User: The target is dihydrofolate reductase from Halobacteriales: MTRLVLIAAIAENGVIGNDGGMPWHYSEDMRHFKETTMGHPVVMGRTTYESIAAQMDGPLPGRTNVVLSRSNPDLPEEVVLVHGVEEAMAEIEELDDVAYITGGAAVYEQFLPHADEMILTEIHESYEGDTYFPEWDPEEWREVERDERDEFDFVRYER

The starting minibinder is: ETEIEKLDRILDRFGEDSFGGLMFFLEERYPPLEEDFEEFEEIYKEIRKVKDPEERKEMWDELMELIKEVYREELEELER

Folding the sequences together gives this model.
Amino acid sequence: MTRLVLIAAIAENGVIGNDGGMPWHYSEDMRHFKETTMGHPVVMGRTTYESIAAQMDGPLPGRTNVVLSRSNPDLPEEVVLVHGVEEAMAEIEELDDVAYITGGAAVYEQFLPHADEMILTEIHESYEGDTYFPEWDPEEWREVERDERDEFDFVRYER
Amino acid sequence: ETEIEKLDRILDRFGEDSFGGLMFFLEERYPPLEEDFEEFEEIYKEIRKVKDPEERKEMWDELMELIKEVYREELEELER
Repeated sequence: MTRLVLIAAIAENGVIGNDGGMPWHYSEDMRHFKETTMGHPVVMGRTTYESIAAQMDGPLPGRTNVVLSRSNPDLPEEVVLVHGVEEAMAEIEELDDVAYITGGAAVYEQFLPHADEMILTEIHESYEGDTYFPEWDPEEWREVERDERDEFDFVRYER
Repeated sequence: ETEIEKLDRILDRFGEDSFGGLMFFLEERYPPLEEDFEEFEEIYKEIRKVKDPEERKEMWDELMELIKEVYREELEELER
């Protein structure tokens, strides 16, 4: 079965950003995201995909972009469209033995019950924003790695 | 469209409020330039401290010119 991994950067107050961009900018975190996900499926909501595509002038390179939408948006041929969590899981099972859930908030919330791991960048500062990471039960998860930096920590949780 | 022309076009879409998106694009698109990224981030932090809007705009314009120059040099070296 494909291992499902949530990957997110989260401010101290739970903010994960807004549609206009992230309120923070850490090159180490952007590099960490790229290196962690490269070569594997990345699963995101339509709004997140559209934001990335606008910035990148296309999908994230080197990764199969899986976009969750209830509608049928016009997407590049290489982008996989799915209409729900079960369809997404069926598609990623055919693609790889690991897949990364990259947001936004609704997608994190929908996939959290199915996730095997969380790879979180825990930012040491609070930010104002309009989107939040879903609440999760720390007693359900085991912290298995923490790599401390000055302004954030890279943390991995498993269950 | 050349890679340099694409870079110029895309860079024009970013402003002070979207610096994170710009850094994300550069990280994803190009080989890592760790020292340059640290410099860009340090300059941006200084821009955020400035209250005078005209001074902030001048500093932002200078940062954007630096970024363009760095990536233009990088692209030219790949042609050698």

Expert: Every structure here, and every gain, loss or neutral effect, is a computational estimate rather than a measurement.

User: The first step makes Arg9→Ile, Gly20→Lys and Lys45→Arg in the binder. Arg9 forms a salt bridge with target Asp57, Gly20 grazes target His25 and Met30, and Lys45 has no consistent partner. Is this an upgrade?

Expert: No, a predicted downgrade, so the starting design remains the baseline. The binder can no longer be placed reliably on the target. A long lysine may not fit where glycine sits in helix 2, but the missing salt bridge could also matter.

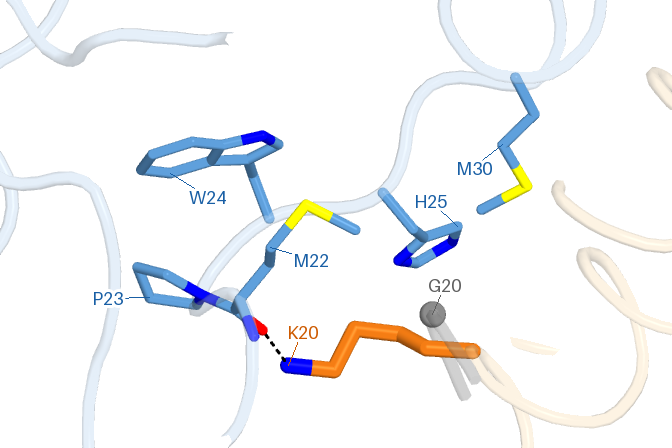
Gly20→Lys near target His25 and Met30, with the old side chain gray, the new one orange and target residues blue. The close-ups each come from a single predicted structure, whose polar contacts are dashed; only those that persist from model to model count as bonds in the text.

User: Binder Phe37, in helix 3, rests against target Ser27. Explain whether Phe37→Leu gains or loses affinity.

Expert: It gains predicted affinity and becomes the baseline. Leucine keeps the same contact, so the cause is unclear; perhaps a smaller hydrophobic side chain fits there more easily.

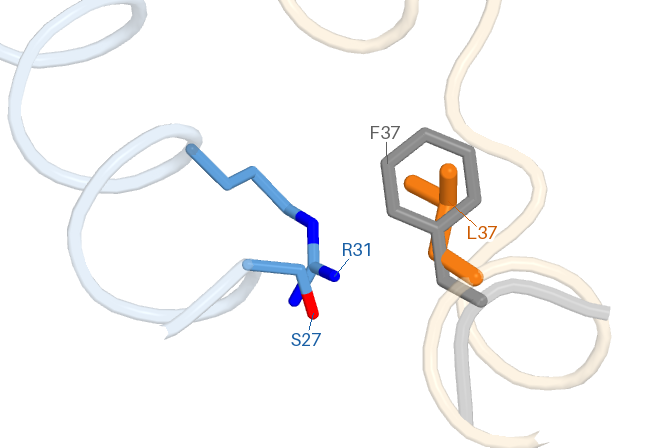
Phe37→Leu beside target Ser27 and Arg31.

User: In binder helix 2, Met23 and Glu27 lie against target Met30, and Glu27 pairs with target Arg31. Binder Pro31, in a loop, makes no regular contact. Say whether Met23→Leu, Glu27→Asn and Pro31→Asp together hurt or help.

Expert: They help predicted binding, and all three carry forward. Leu23 meets target His25 and Met30, Asn27 keeps the Met30 contact but gives up the salt bridge, and Asp31 brushes target Lys34. Binder Ile10 also reaches target Asp57. Better packing may outweigh the lost charge pair, though no substitution is isolated.

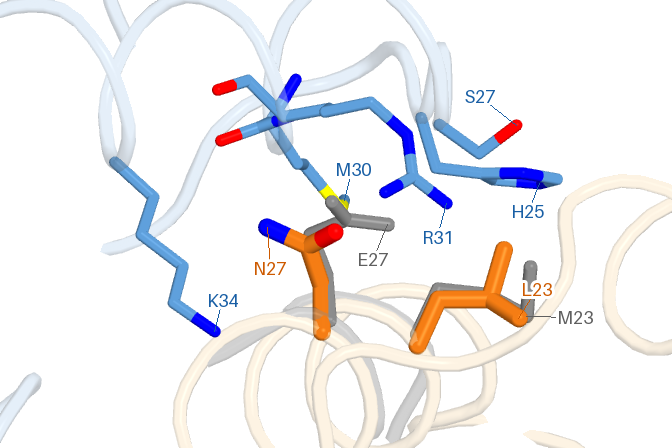
Glu27→Asn and Met23→Leu with target His25, Met30, Arg31 and Lys34.

User: Ile10, in helix 1, now leans on target Asp57, while Arg29 in helix 2 lacks a stable partner. Does Ile10→Lys with Arg29→Asn damage the interface?

Expert: Yes, binding is expected to suffer. Lys10 forms a salt bridge with target Asp57, but binder Arg9 and Arg13 lose theirs, suggesting competition for one carboxylate. Asn29 only skims target Met56.

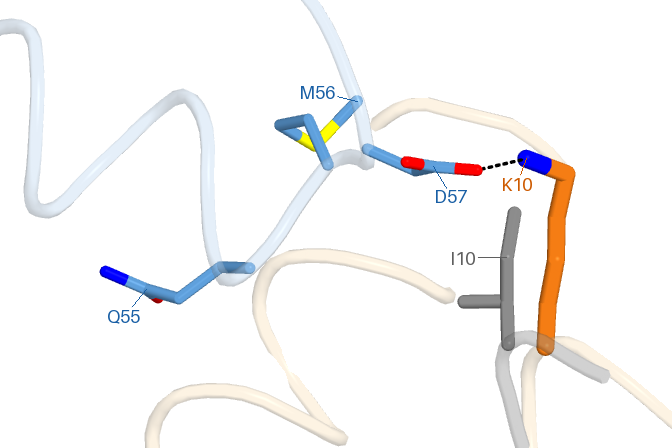
Ile10→Lys near target Gln55, Met56 and Asp57.

User: Binder Glu34, in helix 3, just reaches target Arg31. Does Glu34→Met reduce the binder's hold?

Expert: No, the modelled hold is about the same, so the baseline stays. Methionine lies across target Ser27, Glu28 and Arg31, and hydrogen bonds form nearby, while binder Ile10 leaves target Asp57. These changes may offset each other.

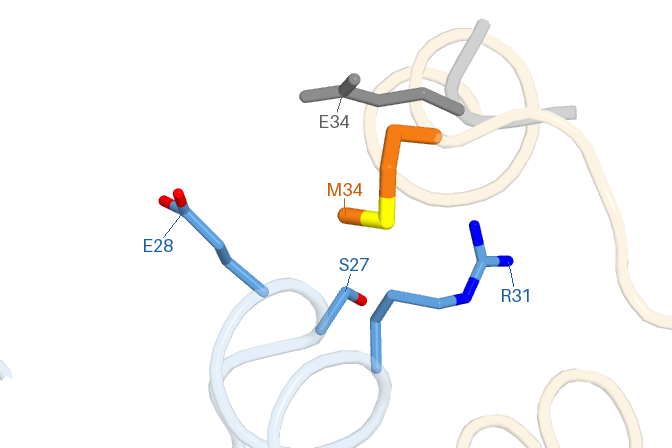
Glu34→Met with target Ser27, Glu28 and Arg31.

User: Binder Leu23 sits against target His25 and Met30, and Arg29 is still unengaged. Is Leu23→Gln with Arg29→Phe an upgrade?

Expert: No, a large predicted downgrade. Gln23 keeps the same neighbours and Phe29 adds packing against target Met56 and Pro61, although binder Ile10 loses its contact. Burying a polar amide against methionine may be costly, but the phenylalanine could share the blame.

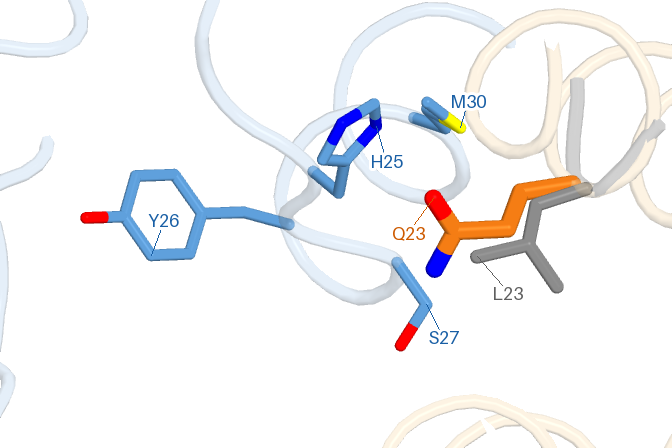
Leu23→Gln beside target His25, Tyr26, Ser27 and Met30.

User: The next step pairs Phe14→Gln with Arg29→Ile. Phe14, in a loop, touches target Gln55; Arg29 has no regular contact. Does this gain or lose affinity?

Expert: It loses computed affinity. Ile29 meets target Met56, but Gln14 finds no partner, binder Ile10 disengages, and binder Glu34 comes close to target Glu28. Lost packing and repulsion between those acids may both contribute.

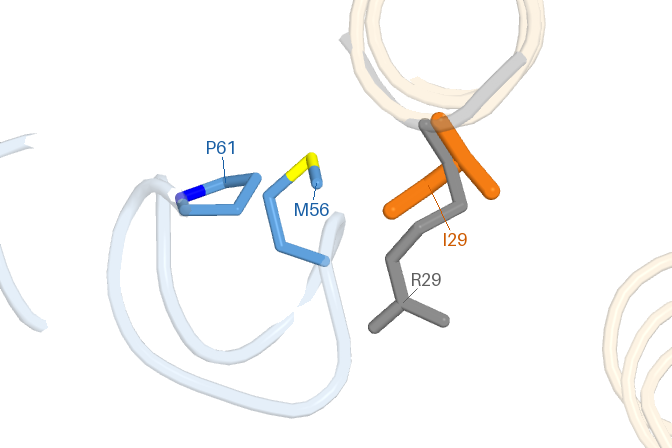
Arg29→Ile near target Met56 and Pro61.

User: Binder Gly21 in helix 2 grazes target Gln55, and Glu41 in helix 3 hydrogen-bonds to target Ser27. Say whether Gly21→Asn with Glu41→Ser hurts or helps.

Expert: It hurts predicted binding. Asn21 settles against target Gln55, but Ser41 loses touch with the target. Serine is plausibly too short to replace glutamate's hydrogen bond, though the two effects cannot be separated.

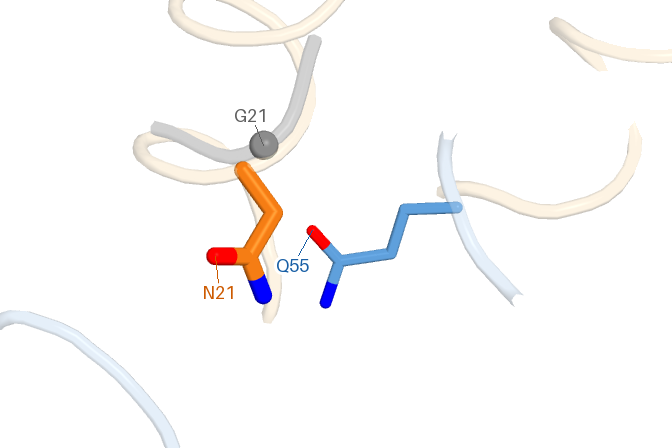
Gly21→Asn beside target Gln55.

User: The backbone of binder loop residue Pro32 hydrogen-bonds to target Arg31, which binder Glu34 only brushes. Does Pro32→Leu with Glu34→Met damage the interface?

Expert: No, binding is predicted to benefit, and this becomes the baseline. Leu32 keeps the backbone bond and Met34 covers target Ser27, Glu28 and Arg31. Binder Asn27 and Glu41 gain hydrogen bonds, while helix 1 releases target Asp57. Since Met34 alone is neutral, Leu32 seems to matter, by itself or in combination, perhaps by freeing the loop.

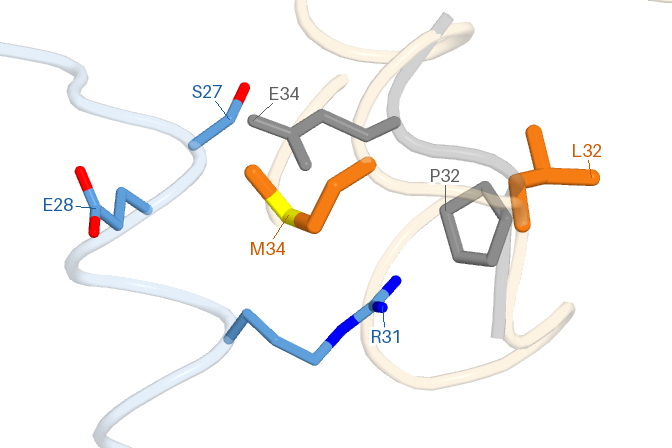
Glu34→Met and Pro32→Leu with target Ser27, Glu28 and Arg31.

User: Binder Glu28, in helix 2, forms a salt bridge with target Arg63 and lies against Lys34, Met56 and Leu60. Binder Asp31 now pairs with that lysine. Do Glu28→Leu and Asp31→Ala reduce the hold?

Expert: Yes, the predicted hold falls sharply, and no reliable bound arrangement emerges. Removing both acids probably leaves this positively charged patch without partners.

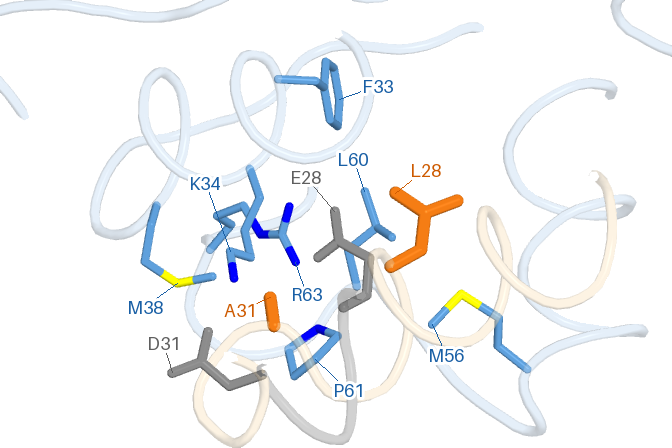
Glu28→Leu and Asp31→Ala near target Lys34, Met56, Leu60 and Arg63.

User: Binder Arg48, in helix 3, has no lasting target contact. Is Arg48→Glu an upgrade?

Expert: No, more of a sidegrade in the predictions, and it is not kept. Glu48 also has no partner, which may explain why reversing the charge matters little, even though some contacts elsewhere lapse.

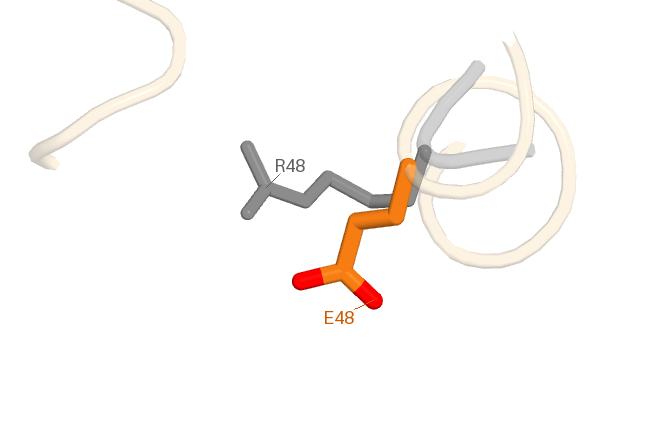
Arg48→Glu, with no target residue close enough to draw.

User: In this baseline, binder Phe14 only skims target Gln55, and Arg29 rests on target Met56. Explain whether Phe14→Asn with Arg29→His gains or loses affinity.

Expert: Neither; computed affinity is conserved and the baseline stands. Asn14 disengages, while His29 contacts target Met56 and Pro61 and hydrogen-bonds to the Met56 backbone. Salt bridges to target Asp57 return, but losses at target Ser27, Arg31 and Lys34 may cancel the gains.

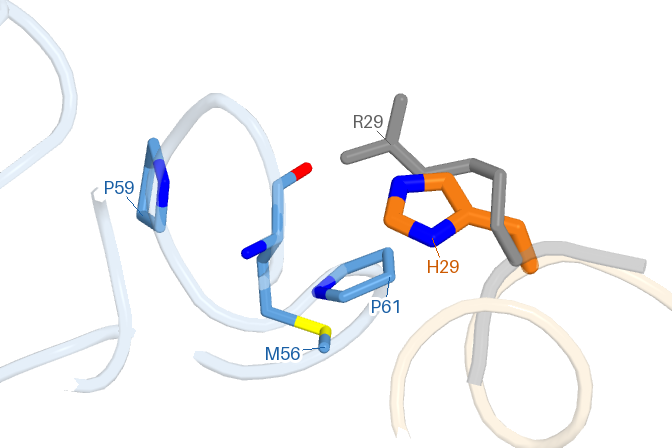
Arg29→His beside target Met56, Pro59 and Pro61.

User: Binder Met34 spans target Ser27, Glu28 and Arg31. Say whether Met34→Arg hurts or helps.

Expert: It hurts modelled binding. Arg34 touches only target Arg31, and binder Asn27 loses its contacts with that residue. A positive charge beside the target's arginine probably suits this site less well than neutral methionine.

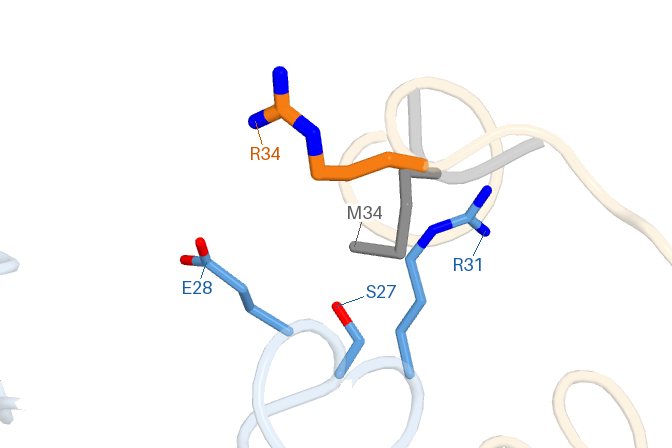
Met34→Arg with target Ser27, Glu28 and Arg31.

User: Binder Phe24, in helix 2, nestles among target Met30, Met56 and Leu60, and Glu41 hydrogen-bonds to target Ser27. Does Phe24→Met with Glu41→Met damage the interface?

Expert: Yes, predicted binding suffers. Met24 shifts to target Ile52 and Met41 to target His25. Leaving the hydrophobic patch, losing the hydrogen bonds, or both could be responsible.

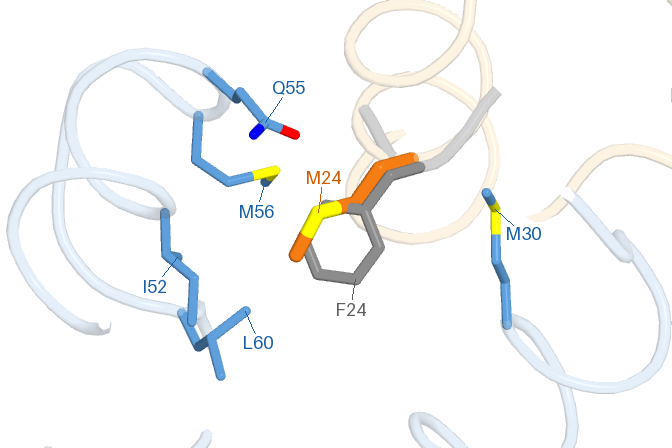
Phe24→Met among target Met30, Ile52, Met56 and Leu60.

User: Phe24 occupies that patch in the baseline, while binder Asn27 hydrogen-bonds to target Arg31 and the Met30 backbone. Do Phe24→Trp and Asn27→Met weaken the hold?

Expert: Yes, the computed hold is greatly reduced. Trp24 additionally reaches target Phe33, Ile52 and Gln55, and Met27 lies against target Met30, Arg31 and Lys34 without asparagine's side-chain hydrogen bonds. The larger ring may crowd the patch, or the extra packing may fail to replace those bonds.

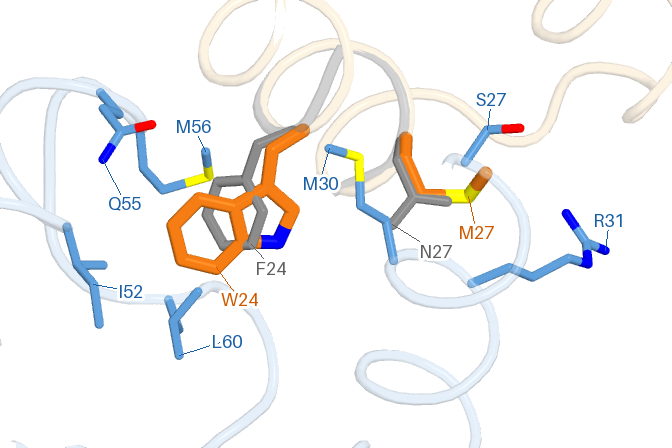
Phe24→Trp and Asn27→Met with target Met30, Arg31, Ile52, Met56 and Leu60.

User: Binder Phe25, in helix 2, contacts target Met56, and Leu37 contacts target Ser27. Is Phe25→Trp with Leu37→Asn an upgrade?

Expert: No, a steep predicted downgrade. Trp25 still meets target Met56, but Asn37 hardly reaches target Ser27, and binder Asn27 loses its side-chain hydrogen bonds. Added bulk or the loss of a hydrophobic residue may shift how the helices sit.

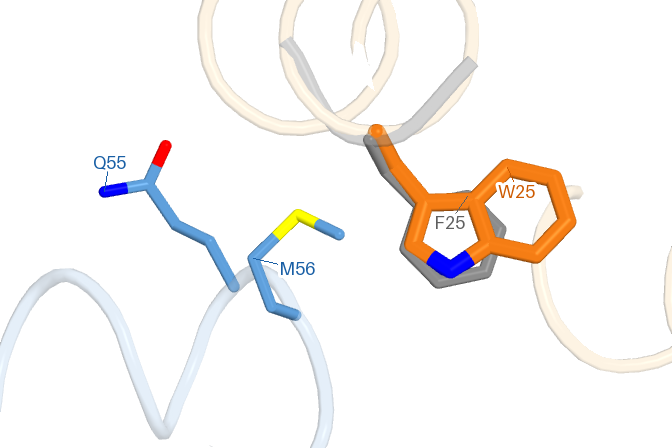
Phe25→Trp beside target Gln55 and Met56.

User: Neither binder Glu38 in helix 3 nor Lys51 in a loop consistently touches the target. Does Glu38→Leu with Lys51→Glu gain or lose affinity?

Expert: It gains predicted affinity, and both join the baseline. Leu38 just grazes target Glu28 and Glu51 has no partner, so contacts explain little. Removing an acid near that target glutamate might ease repulsion.

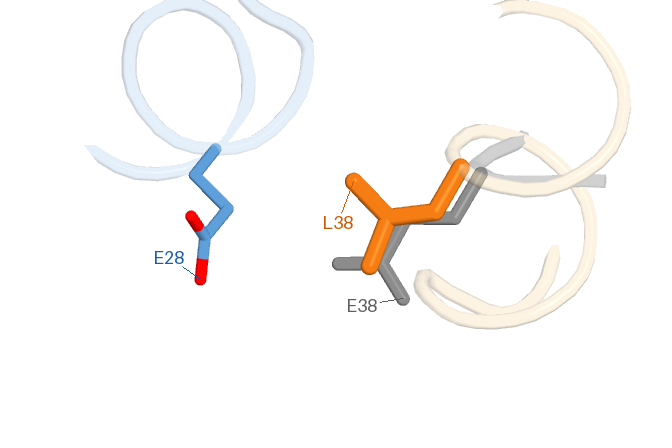
Glu38→Leu near target Glu28.

User: Binder Phe25 lies on target Met56, while Arg48 remains unengaged. Say whether Phe25→Tyr with Arg48→Glu hurts or helps.

Expert: Neither, by prediction, so the baseline stays. Tyr25 keeps the contact, binder Arg29 also engages target Met56, and Glu48 stays free. Tyrosine's similar ring probably does the same job as phenylalanine's.

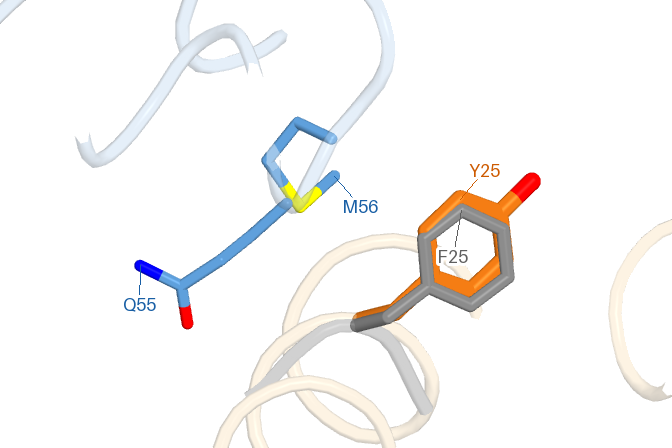
Phe25→Tyr beside target Gln55 and Met56.

User: Binder Arg48 still has no partner. Does Arg48→Glu alone reduce this baseline's hold?

Expert: No, the expected hold is essentially unaffected, and arginine stays. Glu48 makes no stable contact either, consistent with a position outside the interface.

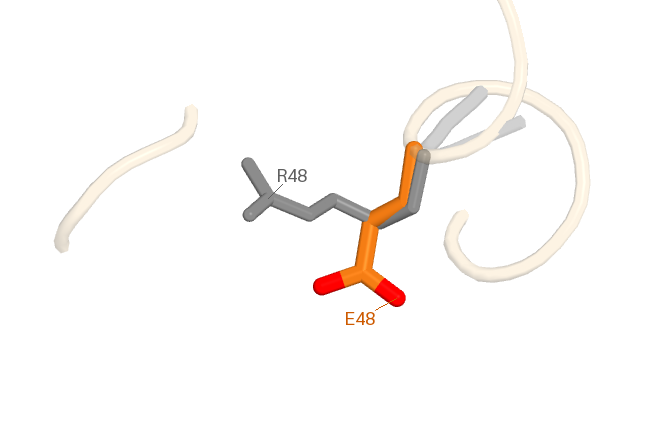
Arg48→Glu, with no target residue within drawing range.

User: Which design comes out best overall?

Expert: The one carrying Met23→Leu, Glu27→Asn, Pro31→Asp, Pro32→Leu, Glu34→Met, Phe37→Leu, Glu38→Leu and Lys51→Glu. It is predicted to bind far better than the start, with a confidently modelled interface.

Its sequence is: ETEIEKLDRILDRFGEDSFGGLLFFLNERYDLLMEDLLEFEEIYKEIRKVEDPEERKEMWDELMELIKEVYREELEELER

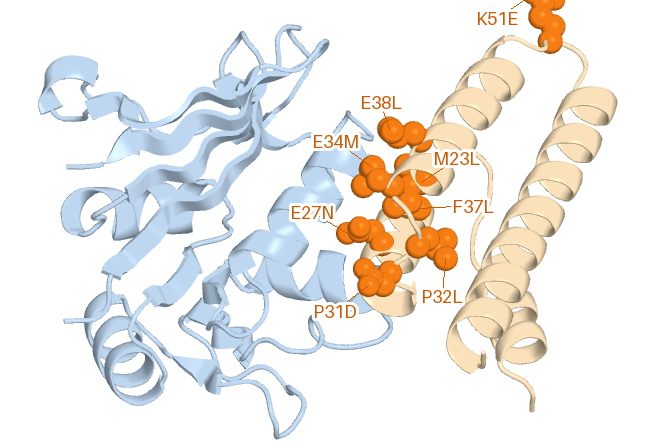
The final complex, with the target pale blue, the binder pale orange and side chains that differ from the start as orange spheres.

User: What does this target want from a binder?

Expert: The predictions favor a hydrophobic centre on binder helix 2: Leu23 against target Met30, Phe24 among target Met30, Met56 and Leu60, and phenylalanine or tyrosine at position 25 against target Met56.

Around it they favor specific polar partners. Binder Asn27 hydrogen-bonds to target Met30 and Arg31, binder Glu28 pairs with target Arg63, and binder Asp31 pairs with target Arg31 and Lys34. Binder Arg13 bonds to the backbone of target Ala54 and Gln55.

Along helix 3, they favor uncharged Met34, Leu37 and Leu38 facing target Ser27 and Glu28, with Leu32 in the preceding loop and Glu41 hydrogen-bonding to that serine.

They disfavor arginine at binder position 34. They also disfavor variants that remove the acids at 28 and 31, make 23 or 37 polar, replace Phe24 or Glu41, enlarge Gly20 or Gly21, or add another positive charge beside target Asp57. Those warnings come from combined substitutions, so each position's share remains uncertain.